# Mutating a minibinder against a DUF309 protein

The target is a DUF309 domain-containing protein from an Acidobacteriota bacterium.

Target sequence: MARATSAVAGARRISLPRCVRPCGAEHERVTKPDFATYFLEGIHNFNSRKFWEAHESWETLWLEAESDLEQFLQGLIQIAAAYHHVQRGTYRGAPRLFAAGLKRLEAFPLVHCGLDRTKVDAAARRHAEWLKSAPKEPLAAGEYPKLHVPDEAAVAPTRLQW

Starting binder: MTLEEIIREGRRLMAEAQRPGSPASAEVIRRLLDLAEELERLLRRMERSGRASDRELDQAYGVANEMNQTGMEARKARYLYARALAARGAR

Folding the sequences together gives this model.
Amino acid sequence: MARATSAVAGARRISLPRCVRPCGAEHERVTKPDFATYFLEGIHNFNSRKFWEAHESWETLWLEAESDLEQFLQGLIQIAAAYHHVQRGTYRGAPRLFAAGLKRLEAFPLVHCGLDRTKVDAAARRHAEWLKSAPKEPLAAGEYPKLHVPDEAAVAPTRLQW
Amino acid sequence: MTLEEIIREGRRLMAEAQRPGSPASAEVIRRLLDLAEELERLLRRMERSGRASDRELDQAYGVANEMNQTGMEARKARYLYARALAARGAR
């Protein structure tokens, strides 16, 4: 609720009417959410620097995920949460999230579930290091990494395990 | 609440949420997640005012991250437990 409460104050009103209401992921869902829909929504939100919304999209899947898929999604969620802190200027909240997310993602190939995270993985490592310098200036908008957006069909390995 | 009080209560709630057996109550989860947010707000105020050392801020932000992670994991466990009960009750 703390993450949801923070997002609700800022993010829900602005960004996520579809995710917040129709899916009801935590309490109302009778069947599993469509994997590709929420996975791609998270990528689009991440690439638009809507990091709280990205983490909510992937959390919807994470609630139903098990095993390796759970760990992979949690890694992505932690990277999004870290960038949320960077964007808000709450830098001290980000280093442990970067470390945890990167550690989880190391268990998977750089291309996994159709998602090539090479650029984001490299950027997250640079930004985790940059935070050690206790930066005073905001991260420039152009410095936020983007994920390559896969075709919906390329998200096939996840459908086999969903 | 003071910083020390929030951290102490947060650690108590995390311990309760991680207790083996039945999933944590919705109230414990809600309070833990709300308290994590309150801690972050307090830390931002303390950082702006210069009243805390870098070490104190880093340690306390670490606690806030732990509280949030623990609350989210407890919420997932509770969600899955409730769904499993509903599946059995539908029989």
């Amino acid at each position: 609720m703390a993450r949801a409460t923070s997002a609700v104050a800022g993010a829900r009103r602005i960004s996520l009417p579809r995710c917040v209401r129709p899916c009801g992921a935590e309490h109302e869902r009778v069947t599993k959410p469509d994997f590709a829909t929420y996975f791609l929504e998270g990528i689009h939100n991440f690439n638009s620097r809507k990091f709280w919304e990205a983490h909510e999209s992937w959390e919807t899947l994470w609630l139903e995920a098990e095993s390796d898929l759970e760990q992979f999604l949690q890694g992505l969620i932690q990277i999004a949460a870290a960038y949320h802190h960077v964007q808000r200027g709450t830098y001290r909240g980000a280093p442990r999230l970067f470390a945890a997310g990167l550690k989880r993602l190391e268990a998977f190939p750089l291309v996994h579930c159709g998602l090539d995270r090479t650029k984001v993985d490299a950027a997250a490592r640079r930004h985790a290091e940059w935070l050690k310098s206790a930066p005073k200036e905001p991260l420039a908008a152009g410095e936020y990494p983007k994920l390559h957006v896969p075709d919906e069909a390329a998200v096939a390995p996840t459908r086999l395990q969903w | 609440m003071t910083l020390e009080e929030i951290i102490r209560e947060g650690r108590r709630l995390m311990a309760e949420a991680q207790r083996p057996g039945s999933p944590a109550s919705a109230e414990v989860i809600r309070r833990l997640l709300d308290l994590a947010e309150e801690l972050e707000r307090l830390l931002r105020r303390m950082e702006r005012s210069g009243r805390a050392s870098d070490r104190e801020l880093d340690q306390a932000y670490g606690v806030a991250n732990e509280m949030n992670q623990t609350g989210m994991e407890a919420r997932k466990a509770r969600y899955l437990y409730a769904r499993a009960l509903a599946a059995r009750g539908a029989r």

Every structure and binding outcome here comes from prediction, and nothing was measured.

## 1. Y61W

Y61, on the binder's third helix, rested against R92 and G93 of the target. With tryptophan there, the variant was expected to be a much stronger binder, and it became the incumbent. The binder settled into a different position, where W61 kept those contacts and also reached target H85 and T90. The larger indole ring probably covered this patch more fully than tyrosine could.

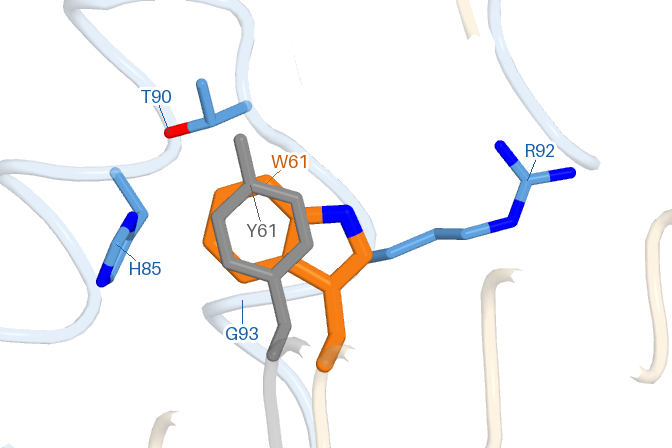
Y61W beside H85, T90, R92 and G93, with the old side chain in gray, the new one in orange and target residues in blue. Here and below, any dashes link polar atoms that lie close in one sampled model; the text follows the consensus of the predictions, so the two can differ.

## 2. L80H

L80, further along the same helix, only grazed target L63. Histidine left the prediction about level, so the incumbent stayed. H80 formed a hydrogen bond to the backbone of L63, but a polar group gives up water to make such a bond, which may have cancelled the gain.

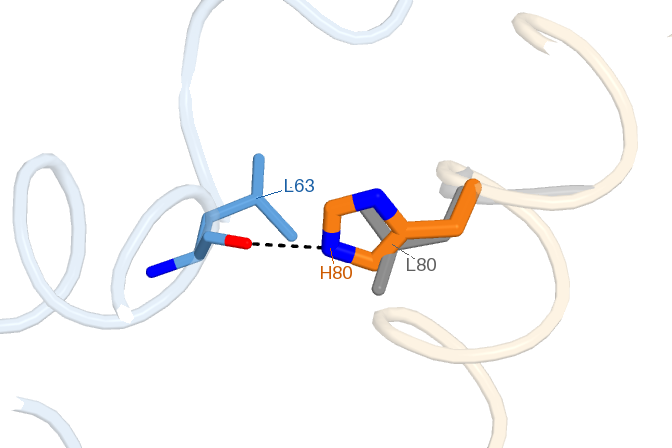
An overlay of L80H next to target L63.

## 3. W61D/E73L/K76Y

All these mutations fell on the third helix. W61 covered the target patch around R92, and E73 brushed target W62 and Q74. K76 lay against target W62 and L63, hydrogen-bonded to the backbones of W62 and A65, and formed a salt bridge with E70.

The variant came out far behind in the prediction and was dropped. It could not be placed reliably on the target. Losing both the large ring and the well-connected lysine was a plausible cause, though the blame could not be divided.

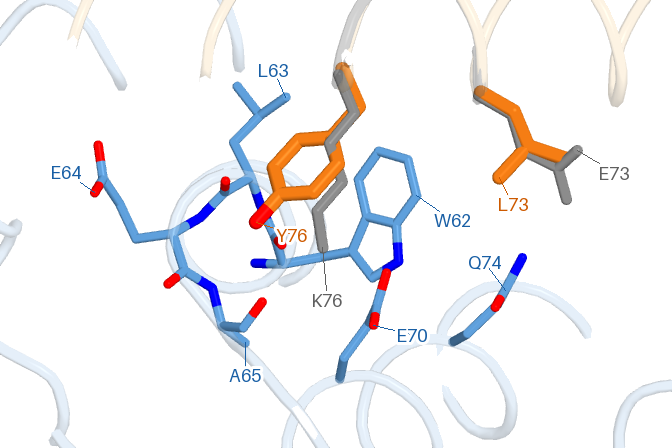
An overlay of K76Y and E73L near target W62, L63, A65, E70 and Q74.

## 4. D54A/W61Y

Binder D54 formed a salt bridge with target R92, while W61 spanned H85, T90, R92 and G93. This pair was expected to give a much weaker binder and was not kept. A54 hardly reached R92, and Y61 fell back to R92 and G93. Undoing the first mutation could explain the loss by itself, so the value of the salt bridge remained uncertain.

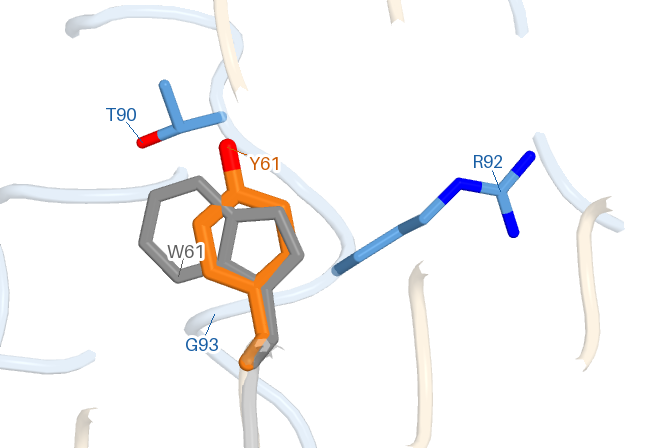
An overlay of W61Y beside target T90, R92 and G93.

## 5. R75E

R75 on the third helix had paired with target E59 in the starting design, but had no consistent partner in the incumbent. Reversing its charge made little predicted difference, and arginine stayed. E75 ended up near the like charge of E59. The binder moved, perhaps enough to accommodate the repulsion.

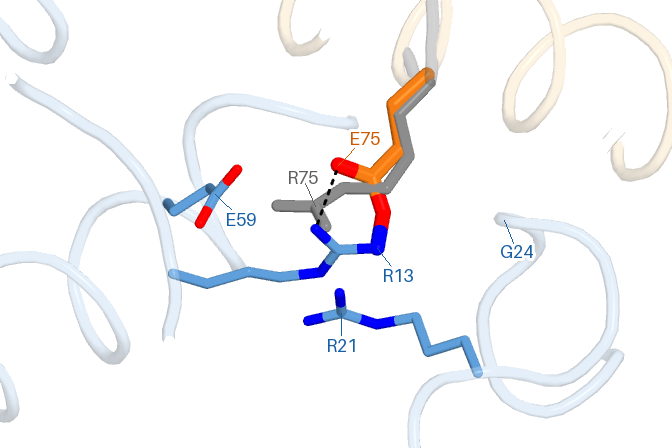
An overlay of R75E with target R13, R21, G24 and E59.

## 6. E40Y

E40, on the binder's second helix, made glancing contact with target H85. In the prediction, tyrosine came out far behind, and it was discarded. The binder repositioned, Y40 just brushed target S15, and binder R83 picked up target V30. These contacts did not explain so large a loss.

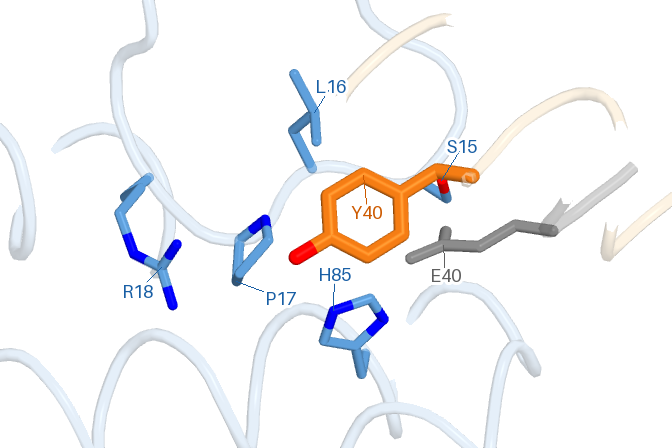
E40Y among target S15, L16, P17, R18 and H85.

## 7. G62W

Binder G62, on the third helix, lightly touched target R96. The tryptophan variant was expected to be a weaker binder, so glycine remained. The new ring lay against R96, but the binder shifted and its D58 lost a backbone hydrogen bond to that same arginine. The added bulk probably displaced an arrangement worth more than the new contact.

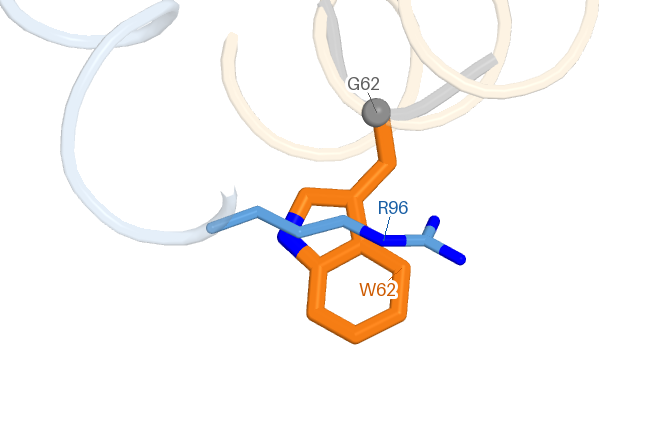
An overlay of binder G62W next to target R96.

## 8. S22E/L33F/R48A

S22 sat in a binder loop, and L33 and R48 on the second helix. None had a lasting contact with the target. Together, the mutations came out ahead in the prediction and made the new incumbent.

F33 leaned against target R18, while E22 and A48 stayed out of contact. As the binder adjusted, its M72 also met target H55. An aromatic face suits arginine's flat guanidinium group, so F33 may have helped, but no variant tested it alone.

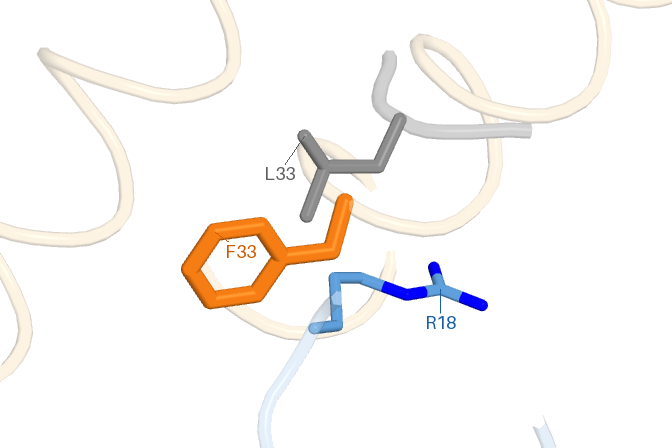
L33F beside target R18.

## 9. K76Y

Binder K76 still held target W62 and L63, the backbones of W62 and A65, and the charge of E70. Tyrosine was expected to make a far weaker binder and was rejected. As in variant 3, no trustworthy complex emerged, and this time K76Y alone was enough. Lysine offers a slim, flexible chain with a positive tip that donates several hydrogen bonds. A rigid, neutral ring probably could not serve the same pocket.

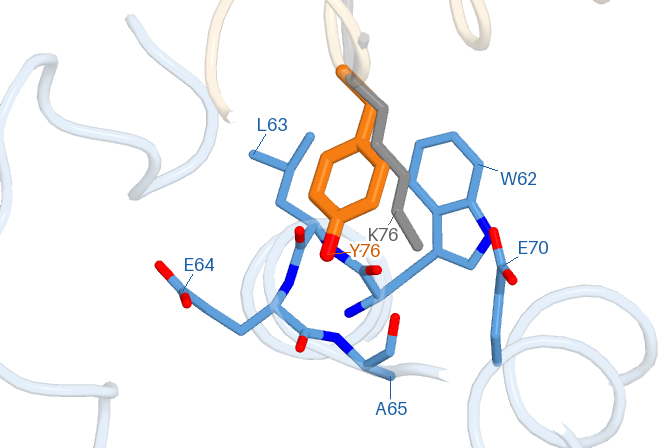
An overlay of K76Y with target W62, L63, E64, A65 and E70.

## 10. E37Y/Q59M/R75Q

E37 on the second helix skimmed target R13 and R18. On the third helix, Q59 skimmed target R96, and R75 now formed a salt bridge with target E59. The prediction put this variant far behind, leaving the incumbent in place.

Y37 settled against target R12 and R13, M59 lost touch with the target, and Q75 made only faint contacts with P17, R18, C19 and E59. The missing salt bridge may have mattered, but R75E had been tolerated earlier, so position 75 was not a clear culprit.

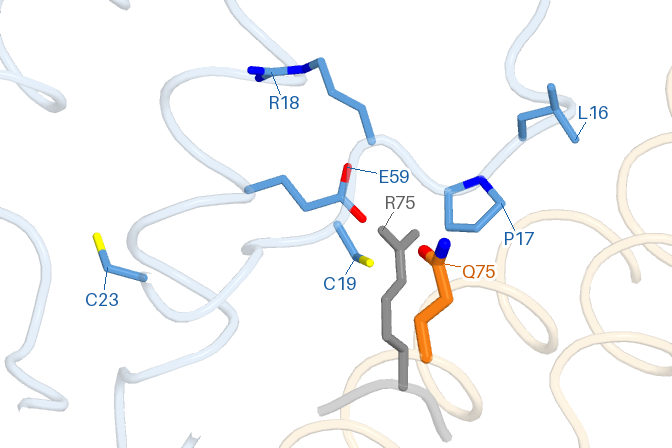
R75Q near target P17, R18, C19, C23 and E59.

## 11. E40D/R44L/R83G

On the second helix, E40 lay against target S15 and hydrogen-bonded to its backbone, while R44 contacted target I14 and T90. R83, on the third helix, paired with target E64. A much weaker binder was expected from these mutations, and none was retained.

D40 and binder E37 now met target S6, L44 scarcely reached T90, and G83 touched nothing consistently. Binder W61 also lost T90, and M72 lost H55. The damage could have come from the lost polar bonds, the shifted tryptophan, or glycine's tendency to loosen a helix.

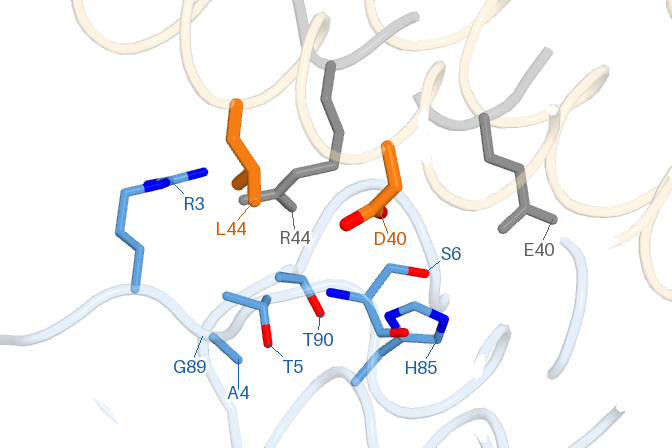
E40D and R44L with target residues including S6, H85 and T90.

## 12. M72L

M72, on the third helix, nestled against target H55 and W62. Leucine came out behind in the prediction, and methionine was kept. L72 held on to W62 but traded H55 for R3 and T5 near the target's N-terminus. Methionine's unbranched, flexible chain may have fitted the aromatic surface better.

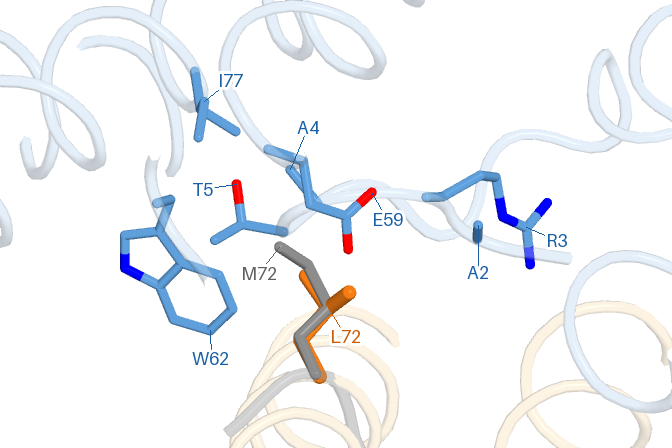
M72L with target residues including R3, T5, E59 and W62.

## 13. V63I/N68V

Binder V63 had no regular target partner, and N68, also on the third helix, touched target L16. Predicted binding was essentially unchanged, and the incumbent stood. Neither new side chain engaged the target, although binder F33 gained a contact with target R21. The L16 contact appeared dispensable, or its loss was offset.

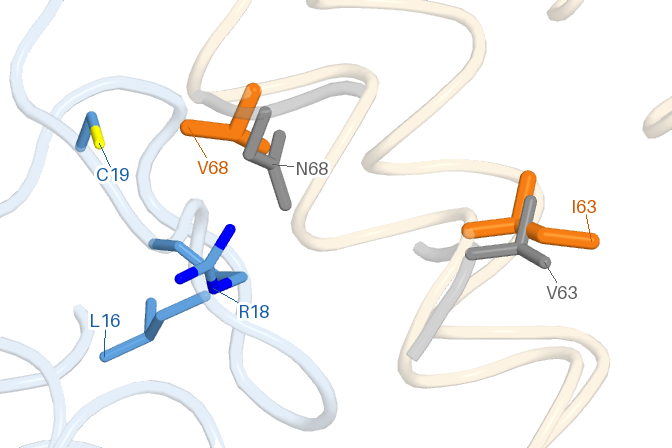
Binder N68V and V63I with target L16, R18 and C19.

## 14. R44V/L80H

Binder R44 lay against target I14 and T90, and L80 grazed target L63. This variant was expected to be a stronger binder and took over as the incumbent. V44 kept only slight contact with T90, H80 again bonded to the L63 backbone, and binder M72 let go of H55.

Since L80H alone had been neutral, R44V may have contributed, although that earlier test used a different incumbent. R44 had sat near target R88 in the starting design, so removing a positive charge beside this arginine-rich region might have helped. The leucine in variant 11 removed it too, but other mutations there obscured its effect.

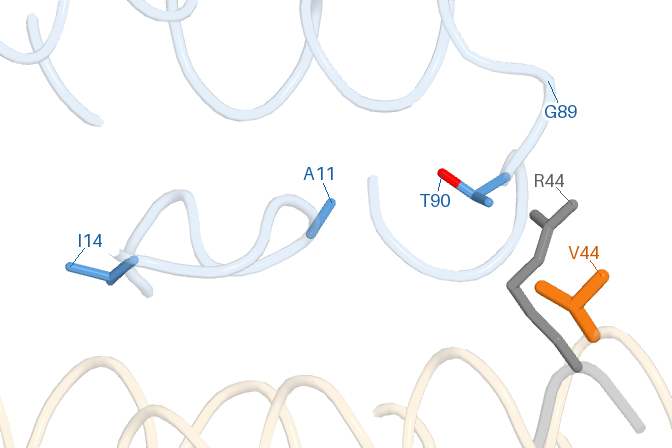
R44V near target A11, I14, G89 and T90.

## 15. D58H

D58, on the third helix, made a backbone hydrogen bond to target R96. The prediction placed histidine roughly even with the incumbent, and it was not adopted. H58 preserved that bond and added hydrogen bonding and close contact with R96, while binder E37 paired with target R13. Giving up a negative charge near arginine may have balanced these gains.

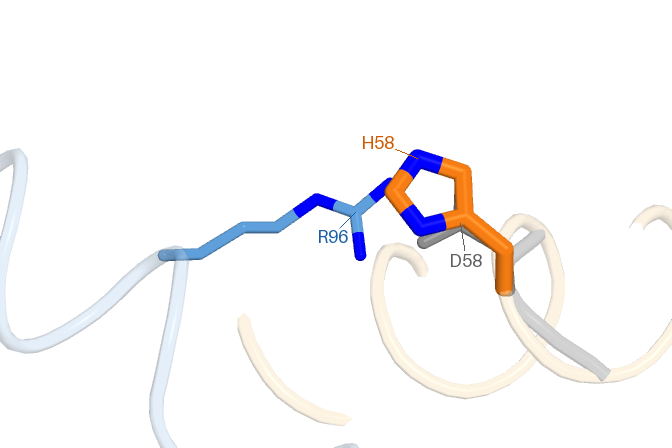
D58H beside target R96.

## 16. N68D

Binder N68 no longer had a persistent contact with the target. Aspartate was expected to bind about as well, so asparagine stayed. D68 found no partner either, consistent with a position that contributed little.

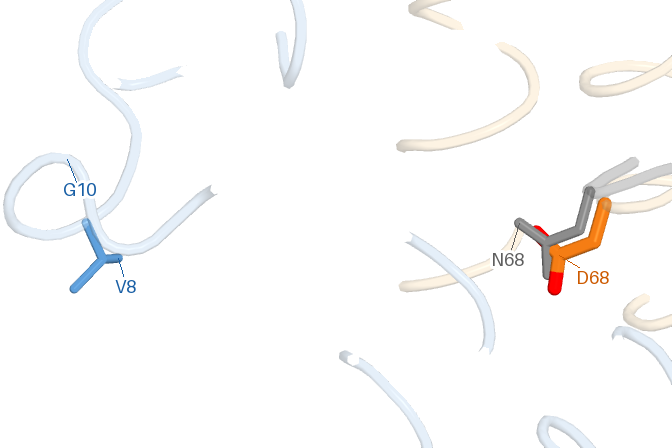
N68D with target V8 and G10.

## 17. E37S/G62F/Y79S

Binder E37 brushed target R12 and R13, and G62 brushed R96. Y79, on the third helix, lay across target L63 and E64 and hydrogen-bonded to E64. The combination came out behind in the prediction and was set aside.

S37 faintly touched target S15, and binder R83 gained target V30. S79 kept a hydrogen bond to E64 but lacked the ring's packing. F62 pressed against R96 while binder D58 lost its backbone bond, just as with G62W. Either the lost ring or the added bulk could have been responsible.

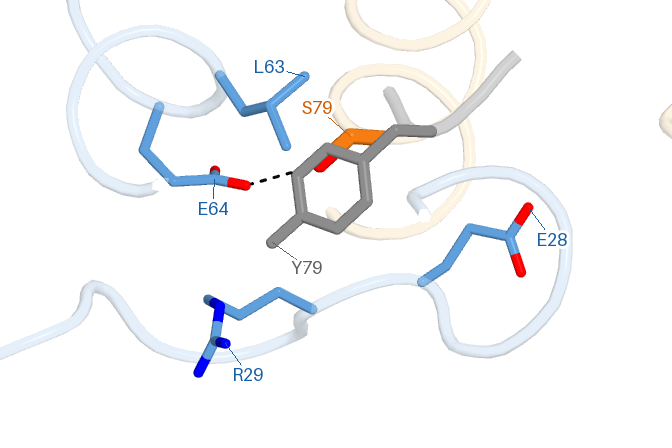
Y79S with target E28, R29, L63 and E64.

## What this target wants from a binder

The best design was variant 14, carrying S22E/L33F/R44V/R48A/Y61W/L80H. It was expected to be a much stronger binder than the starting design, and its interface was modelled with confidence.

Final binder: MTLEEIIREGRRLMAEAQRPGEPASAEVIRRLFDLAEELERLLVRMEASGRASDRELDQAWGVANEMNQTGMEARKARYHYARALAARGAR

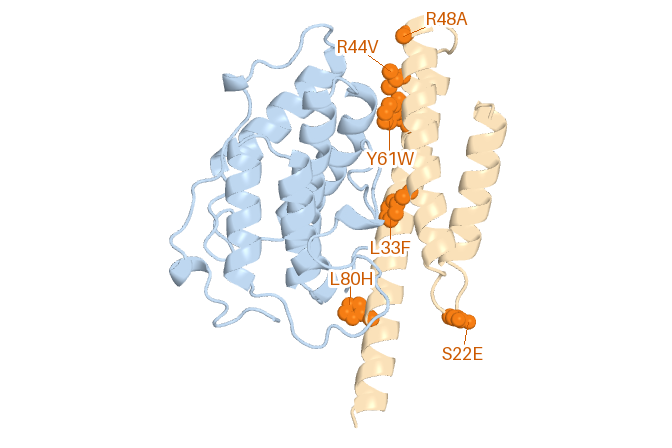
The final complex, with the target in pale blue, the binder in pale orange and side chains that differ from the start as orange spheres.

The predictions favored a third helix anchored in two regions. In one, binder W61 supplied a broad aromatic surface over target H85, T90, R92 and G93, while acidic D54 and the second helix's E47 paired with R92 and L57 rested against it. In the other, binder K76 reached past target W62 and L63 to backbone groups and E70, with flexible M72 nearby. Single mutations most clearly supported tryptophan at 61, lysine at 76 and methionine at 72.

Around that second anchor, the modelled interface matched binder arginines to target glutamates: R75 to E59, R78 to E26 and R83 to E64. Binder Y79 and H80 added packing and hydrogen bonds around target L63 and E64. The evidence for these was thinner, as it was for F33 and V44, which improved the prediction only alongside other mutations.

The predictions argued against tyrosine at binder positions 40 and 76, a smaller side chain at 61, and bulky rings at 62, where glycine left room for the bond from D58 to target R96. They favored preserving the anchors over simply adding contacts, since a new contact often brought no predicted gain.